Target, annotated as the G protein-coupled receptor LGR4 from Uabimicrobium amorphum (possibly one domain of it): MYAKSLHNLQRLELADTNIGDKDLRHLANLPKLRTLILENTDITNGGLQHLVKLNNMESLSLKKTKVDNDALVYLRQFPRLEELHLKGTKITLETMYKIQEFAPRCKIKY

Starting binder, a nanobody: EVQLVESGGGTVQPGGSLRLSCEVSGTNFEIIFMGWDRQAPGKQRELVATIARNGFTIYADSVKGRFAISRDKDKNTVYLEMNNLKPEDTAVYYCDVYWRDTRTGKYDYSWGQGTQVTVSS

This is the structural model for those sequences.
Amino acid sequence: MYAKSLHNLQRLELADTNIGDKDLRHLANLPKLRTLILENTDITNGGLQHLVKLNNMESLSLKKTKVDNDALVYLRQFPRLEELHLKGTKITLETMYKIQEFAPRCKIKY
Amino acid sequence: EVQLVESGGGTVQPGGSLRLSCEVSGTNFEIIFMGWDRQAPGKQRELVATIARNGFTIYADSVKGRFAISRDKDKNTVYLEMNNLKPEDTAVYYCDVYWRDTRTGKYDYSWGQGTQVTVSS
Repeated sequence: MYAKSLHNLQRLELADTNIGDKDLRHLANLPKLRTLILENTDITNGGLQHLVKLNNMESLSLKKTKVDNDALVYLRQFPRLEELHLKGTKITLETMYKIQEFAPRCKIKY
Repeated sequence: EVQLVESGGGTVQPGGSLRLSCEVSGTNFEIIFMGWDRQAPGKQRELVATIARNGFTIYADSVKGRFAISRDKDKNTVYLEMNNLKPEDTAVYYCDVYWRDTRTGKYDYSWGQGTQVTVSS
């Protein structure tokens, strides 16, 4: 991984790959990341703990991942989040509304 | 349903320490995560510290390095050790819990009544 050369990276698309939670540890080194697409990967709630310091995150797709309601603890930590894709996850409507309360301007695609 | 009872608040001089505790009680519940929020006079409520089911801890930047969250799973109790307190830490501190009703399967977010922490300048 080319970590220092990617310090300024703002967009990362990893959809349909076999990445798992441990692979997300490397993303903590991408502080300027604004868009992260994790659709249809093996990511679970535990992987999201590696993302909570990415304070510039604006768009996050978790479509068809293994995240569930436990993810609320991490998803409420993104102050700049504007778009969140949750279709095909195990997140329930009740939890989606709680995410919305923490991020009232975020467009949640459920 | 759950009830949350906070304790340990009080008045302290700058640089002092306090330990807050919060016991969650009730029937038919499973704790998903626990944490602490605070609200200073005239300000919005803000997240202070959280402990996830797997033990991972998250802190607001303003308290990182000074506050420590921990839990006792056997007693359904969360603690907040607050060190090197500053006047800007003055607030009502609320215990919160995200929990699942084991009878119905529904999820809910609950807060306690709050405990006052005052750091006199």

The site is largely helical. Target L72, V73, Y74 and F102 offer nonpolar surface, bordered by the charged D70, R76, E94 and K98 and the polar Q49, N69, Q77 and T95. The nanobody meets it with all three CDR loops and part of its framework. Numbering is sequential along each chain, rather than by an antibody scheme.

Every structure and change in binding here is computed, not measured. Each round makes substitutions in the parent, the best binder so far, and is compared with it.

Round 1. What does F33Y+Y109D, in CDR1 and CDR3, do to the starting binder?

Result: The pair is predicted to impair binding greatly. Binder Y33 gains a hydrogen bond to target R76 but loses L72. D109 forms a salt bridge with target K98, giving up the tyrosine's packing on L72, K98 and F102 and its hydrogen bond to R76. The new polar contacts may not repay the lost nonpolar cover.

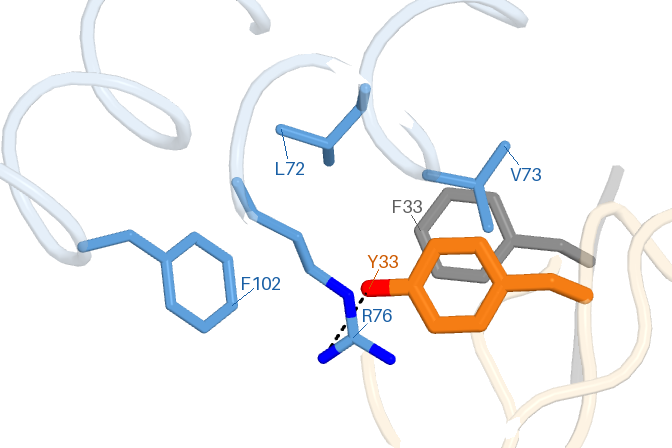
F33Y near target L72, V73, R76 and F102, with the old side chain gray, the new one orange and target residues blue. These views use one predicted model apiece and draw its polar contacts as dashes; the discussion ignores those that don't recur across predictions.

Round 2. How does F56L+Y98R fare?

Result: Predicted binding is much weaker, and the model cannot place the variant reliably. In the parent, binder F56 lies against target Q49 and Y74, while Y98 packs on L72 and hydrogen-bonds to T95. Both rings are removed, and arginine would bring positive charge near target K98.

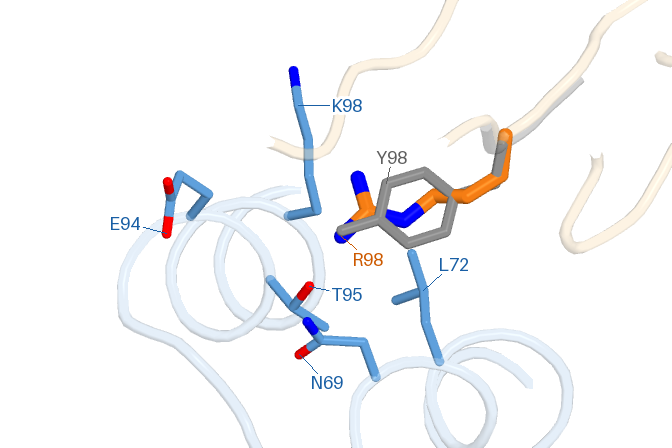
Y98R overlaid on the parent's pose, near target L72, T95 and K98.

Round 3. What follows from A52R+N54W+F56L, all in CDR2?

Result: These are expected to impair binding severely, leaving the pose uncertain. Binder A52 sits against target V73, where arginine may not fit. Tryptophan cannot reproduce the amide with which N54 hydrogen-bonds to target Q49, and the ring at 56 is again missing.

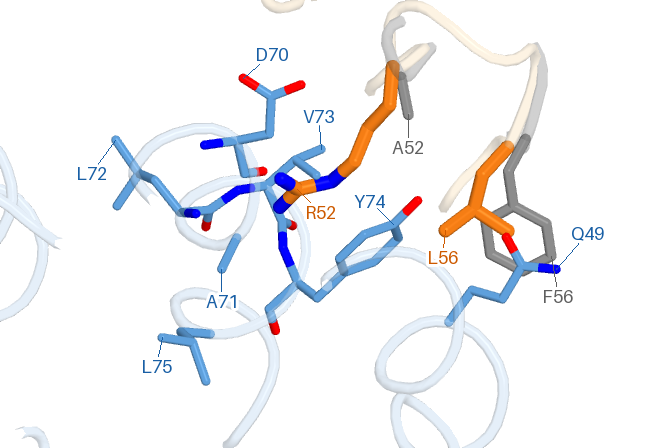
A52R and F56L overlaid on the parent's pose, near target Q49, V73 and Y74.

Round 4. What is the effect of I58L+Y109F?

Result: Modelled binding falls sharply, with no dependable pose. Leucine moves the branch of binder I58, which rests on target Y74 and Q77. Phenylalanine lacks the hydroxyl of Y109, whose hydrogen-bond partner is target R76. These contacts alone hardly explain so large a loss from such conservative substitutions.

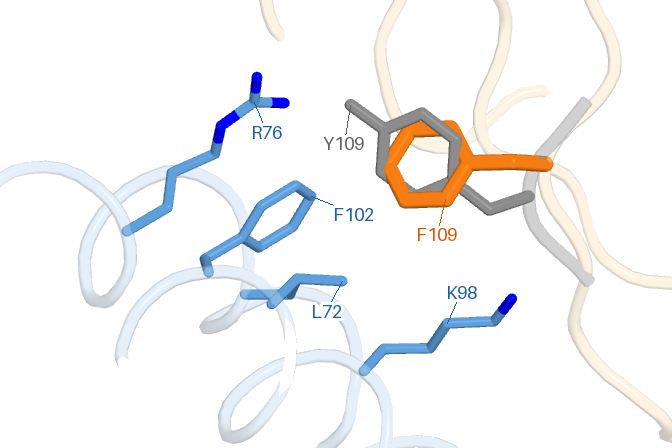
Y109F beside target L72, R76, K98 and F102.

Round 5. How does F33L+T50N+Y59K compare with the parent?

Result: The model predicts far poorer binding and settles on no clear arrangement. Binder F33 spans target L72, V73 and R76, which leucine may cover less well. Asparagine lacks the methyl of T50, a residue that touches target V73 and hydrogen-bonds to R76. Binder Y59 has no consistent partner to lose.

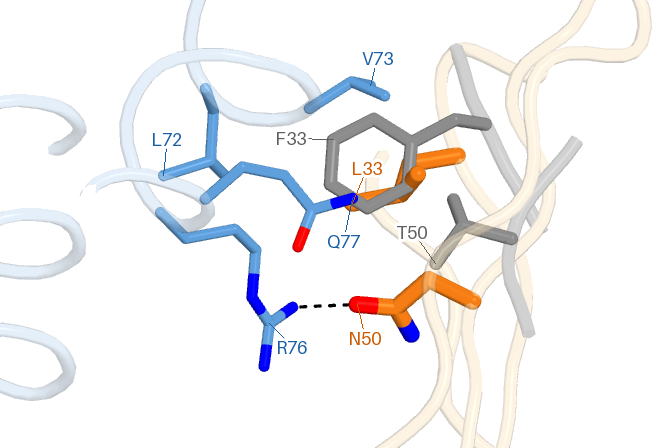
F33L and T50N beside target L72, V73, R76 and Q77.

Round 6. What happens with K106D+Y107V in CDR3?

Result: A large impairment is predicted, and the placement is unreliable. Binder K106 only grazes target E94, but aspartate would put like charges together. Valine is probably too short to replace the packing of Y107 on target N69.

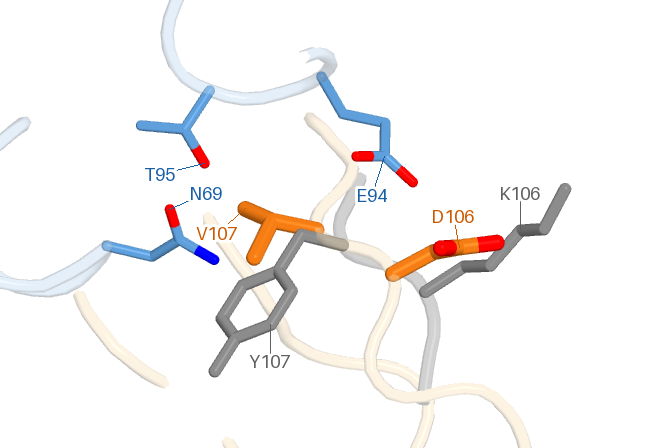
Y107V and K106D overlaid on the parent's pose, near target N69, E94 and T95.

Round 7. What about F33V+I58V+Y109F?

Result: This set is predicted to impair binding heavily, without a trustworthy pose. Each side chain shrinks: binder 33 loses its ring over target L72 and V73, 58 loses a carbon near Y74, and 109 loses its hydroxyl near R76. The losses may add up.

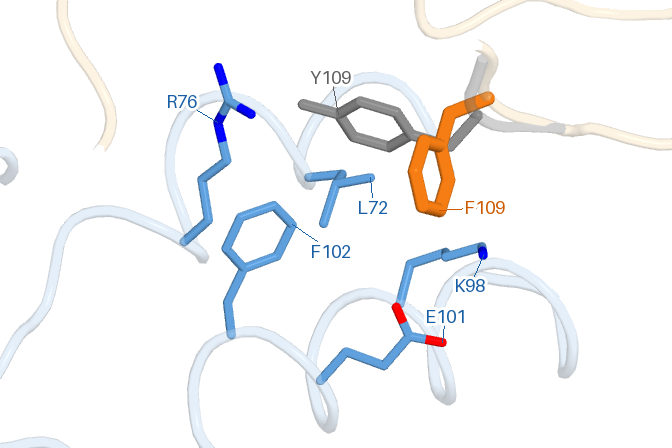
Y109F overlaid on the parent's pose, near target L72, R76, K98 and F102.

Round 8. Where does F56Y+Y107R+Y109N lead?

Result: Computed binding drops steeply, and the complex is poorly defined. Binder 56 keeps its ring, but CDR3 trades two for polar side chains. That plausibly uncovers target N69 at one position, and L72, K98 and F102 at the other.

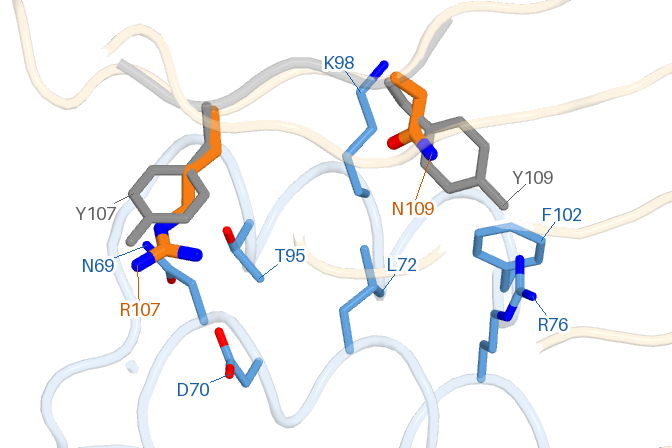
Y109N and Y107R overlaid on the parent's pose, near target N69, L72, K98 and F102.

Round 9. What does F33Y+F56Y+Y109S do?

Result: It is predicted to impair binding. Binder Y56 preserves the packing on target Q49 and Y74, but Y33 retains only L72, and S109 makes just a hydrogen bond to K98. Target R76 gains a salt bridge with binder D37 while losing its hydrogen bonds to binder 50 and 109. Reduced packing may outweigh the new polar contacts.

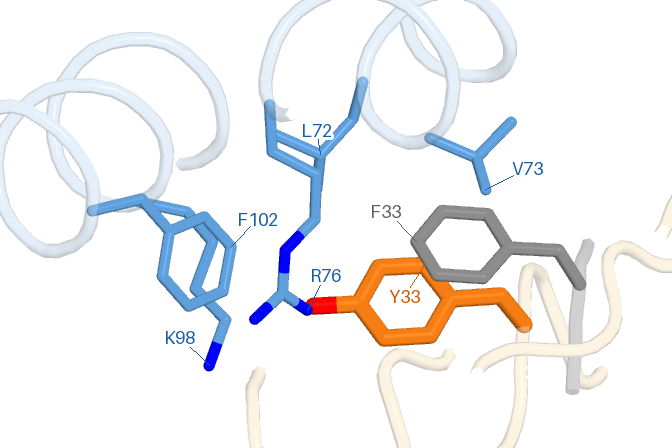
F33Y near target L72, V73 and R76.

Round 10. How does the binder respond to A52M+Y98N?

Result: Binding is expected to be far weaker, and no pose is convincing. Methionine may crowd target V73, while asparagine offers little of the surface that binder Y98 lays over target L72 and T95.

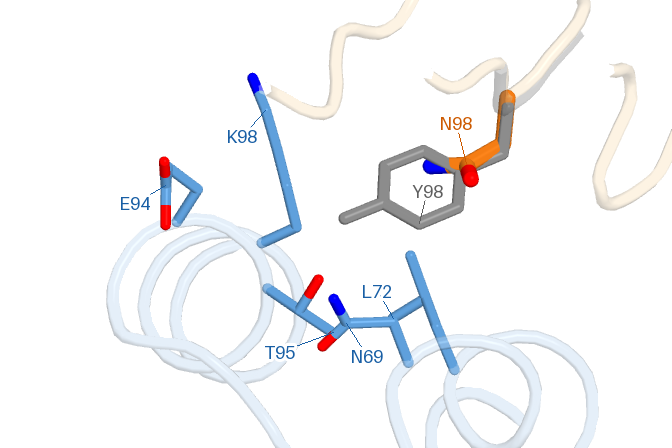
Y98N overlaid on the parent's pose, near target N69, L72 and T95.

Round 11. What comes of I32A+F33Y+Y98W?

Result: The combination is predicted to improve binding and becomes the parent. Binder W98 packs on target L72, T95 and now K98. It also hydrogen-bonds to the backbone of N69, as an indole NH can, replacing the tyrosine's bond to T95. Y33 keeps target L72 and V73 and hydrogen-bonds to R76, while binder T50 loses its bond to that arginine.

A32 largely withdraws from target D70, which gains a hydrogen bond from binder Y107. Binder Y109 leaves target L72. The larger ring at 98 is an appealing explanation, but no substitution is tested alone.

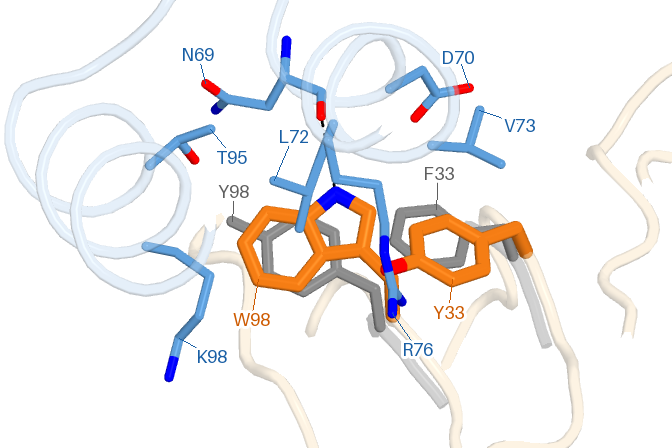
Y98W and F33Y beside target N69, L72, V73, R76, T95 and K98.

Round 12. Starting from this parent, what does A32Y+A52L+N54F do?

Result: Predicted binding suffers badly, and the docking is uncertain. Binder A32 only brushes target D70, as A52 does V73 and Y74, yet light contact need not mean room for bulk. Phenylalanine also cannot make the hydrogen bond from binder N54 to target Q49.

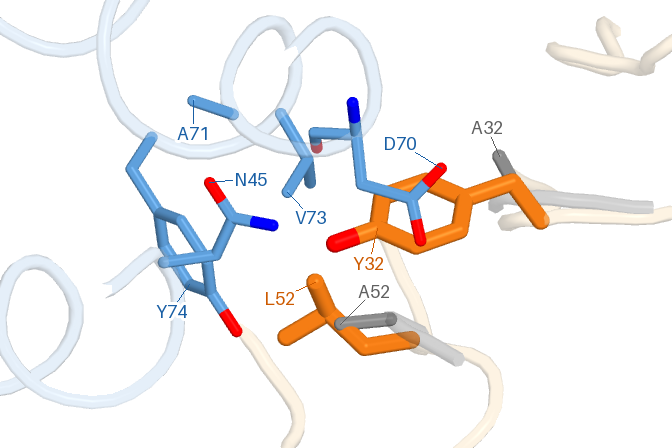
A52L and A32Y overlaid on the parent's pose, near target D70, V73 and Y74.

Round 13. How does T50S+K106R fare?

Result: The model predicts improved binding, so both substitutions are carried forward. Binder S50 lacks threonine's methyl and trades packing on target V73 for glancing contact with V73 and Q77. R106 stays positive and, like the lysine, scarcely reaches target E94. The contacts do not explain the gain.

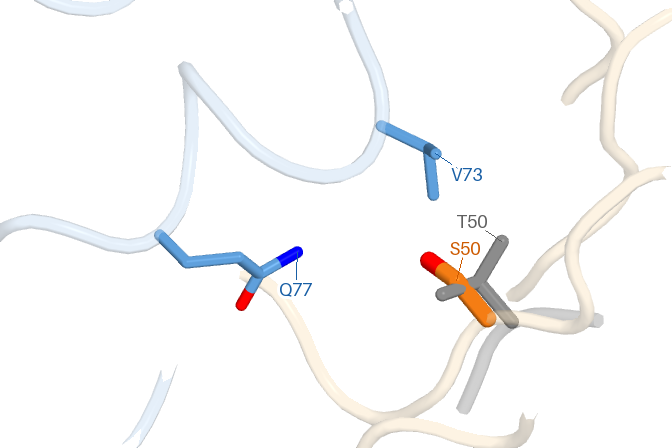
T50S beside target V73 and Q77.

Round 14. What is the effect of A52V+Y109D?

Result: This pair is predicted to impair binding. Binder V52 now packs on target Y74, and binder A32, L47 and I58 add packing on D70, R76 and V73, respectively. D109 exchanges the tyrosine's packing on target K98 and F102 for a salt bridge with K98. Uncovering F102 may be costly, though the valine could also be responsible.

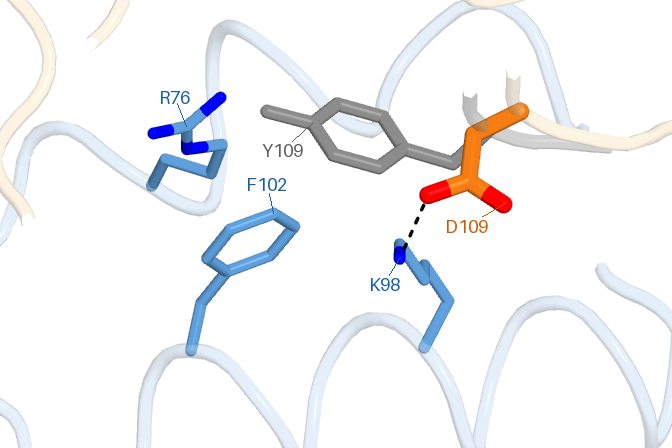
Y109D beside target R76, K98 and F102.

Round 15. What follows from Y33M+S50W+I58Q?

Result: A severe loss of binding is computed, with no reliable placement. Methionine removes both the ring of binder Y33 and its hydrogen bond to target R76. Tryptophan may overfill the space by target V73, and glutamine puts a polar group where binder I58 packs on Y74 and Q77.

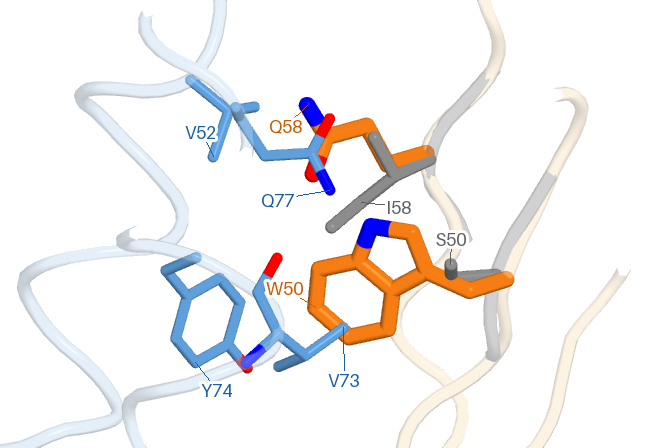
I58Q and S50W overlaid on the parent's pose, near target V73, Y74 and Q77.

Round 16. What happens with Y33W+R106Y?

Result: These are expected to impair binding greatly, and the pose is in doubt. Tryptophan keeps binder 33 aromatic but is wider and lacks the hydroxyl, so it may fit poorly among target L72, V73 and R76. Tyrosine at 106 removes the positive charge near target E94.

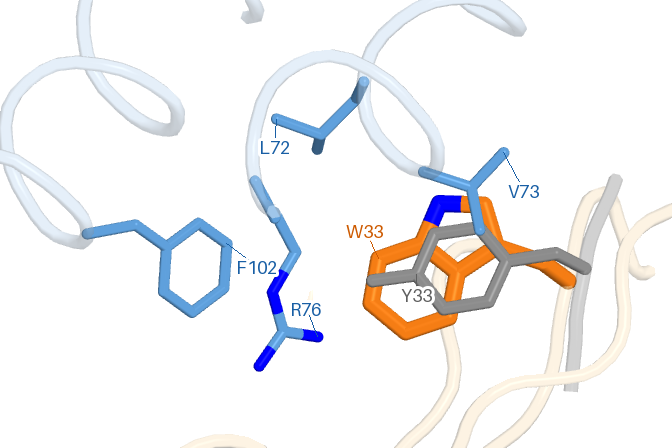
Y33W beside target L72, V73, R76 and F102.

Round 17. How does R53L+R106K+Y107R compare with the parent?

Result: Modelled binding is far worse, with no well-defined complex. Leucine cannot form the salt bridge from binder R53 to target D70. Arginine replaces Y107, which packs on target N69 and hydrogen-bonds to D70. Lysine at 106 is present in earlier parents, making it the least likely cause.

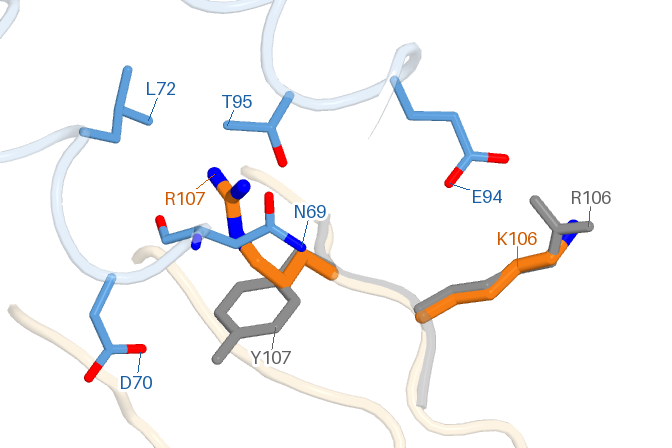
Y107R and R106K overlaid on the parent's pose, near target N69, D70 and E94.

Round 18. What does D96Y+Y109D in CDR3 do?

Result: The pair is predicted to improve binding and is kept. Binder 96 gives up a salt bridge with target R76 and, as tyrosine, packs on F102, joined by framework W111. D109 leaves F102 but packs on target K98 and forms a salt bridge with it.

Y109D also appears in rounds 1 and 14, where F102 gains no replacement partner. This suggests that aspartate suits position 109 once other rings cover F102, although the accompanying substitutions differ.

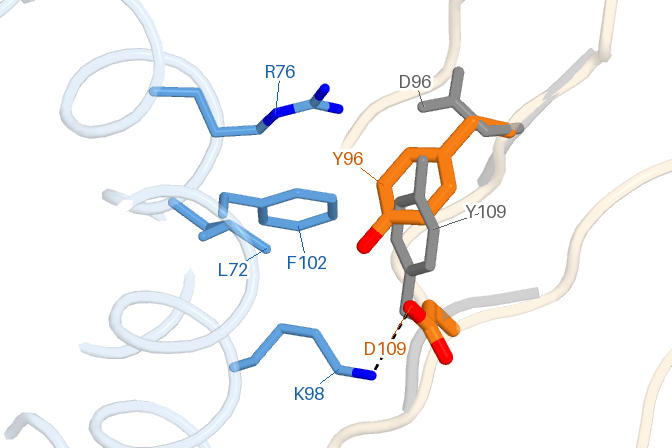
Y109D and D96Y beside target L72, R76, K98 and F102.

The best design overall carries I32A+F33Y+T50S+D96Y+Y98W+K106R+Y109D. It has a confidently modelled interface and is predicted to bind far better than the starting binder.

Final binder: EVQLVESGGGTVQPGGSLRLSCEVSGTNFEIAYMGWDRQAPGKQRELVASIARNGFTIYADSVKGRFAISRDKDKNTVYLEMNNLKPEDTAVYYCYVWWRDTRTGRYDDSWGQGTQVTVSS

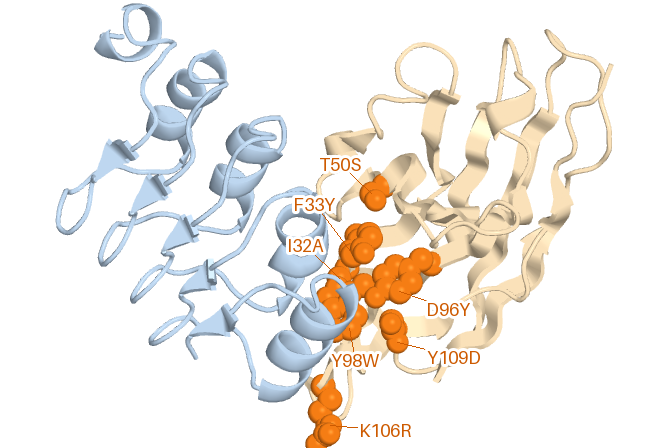
The final complex, with the target pale blue, the binder pale orange and side chains that differ from the start as orange spheres.

For this target, the predictions favor aromatic cover of the nonpolar surface. Binder Y33 lies on target L72 and V73 and hydrogen-bonds to R76, W98 spans L72, T95 and K98, and Y96 and W111 cover F102. Binder F56 meets target Q49 and V52, and I58 meets Y74 and Q77.

Around this core, they favor complementary charges: binder R53 with target D70, R106 with E94, D37 with R76, and D109 with K98, the last apparently only while F102 stays covered. Binder N54 and Y107 supply hydrogen bonds to target Q49 and D70.

They disfavor bulk at binder 50 and 52, loss of the ring at 33, 56, 98 or 107, tryptophan at 33, replacement of I58, and loss of positive charge at 53 or 106. Because every round combines substitutions, each of these preferences is an inference.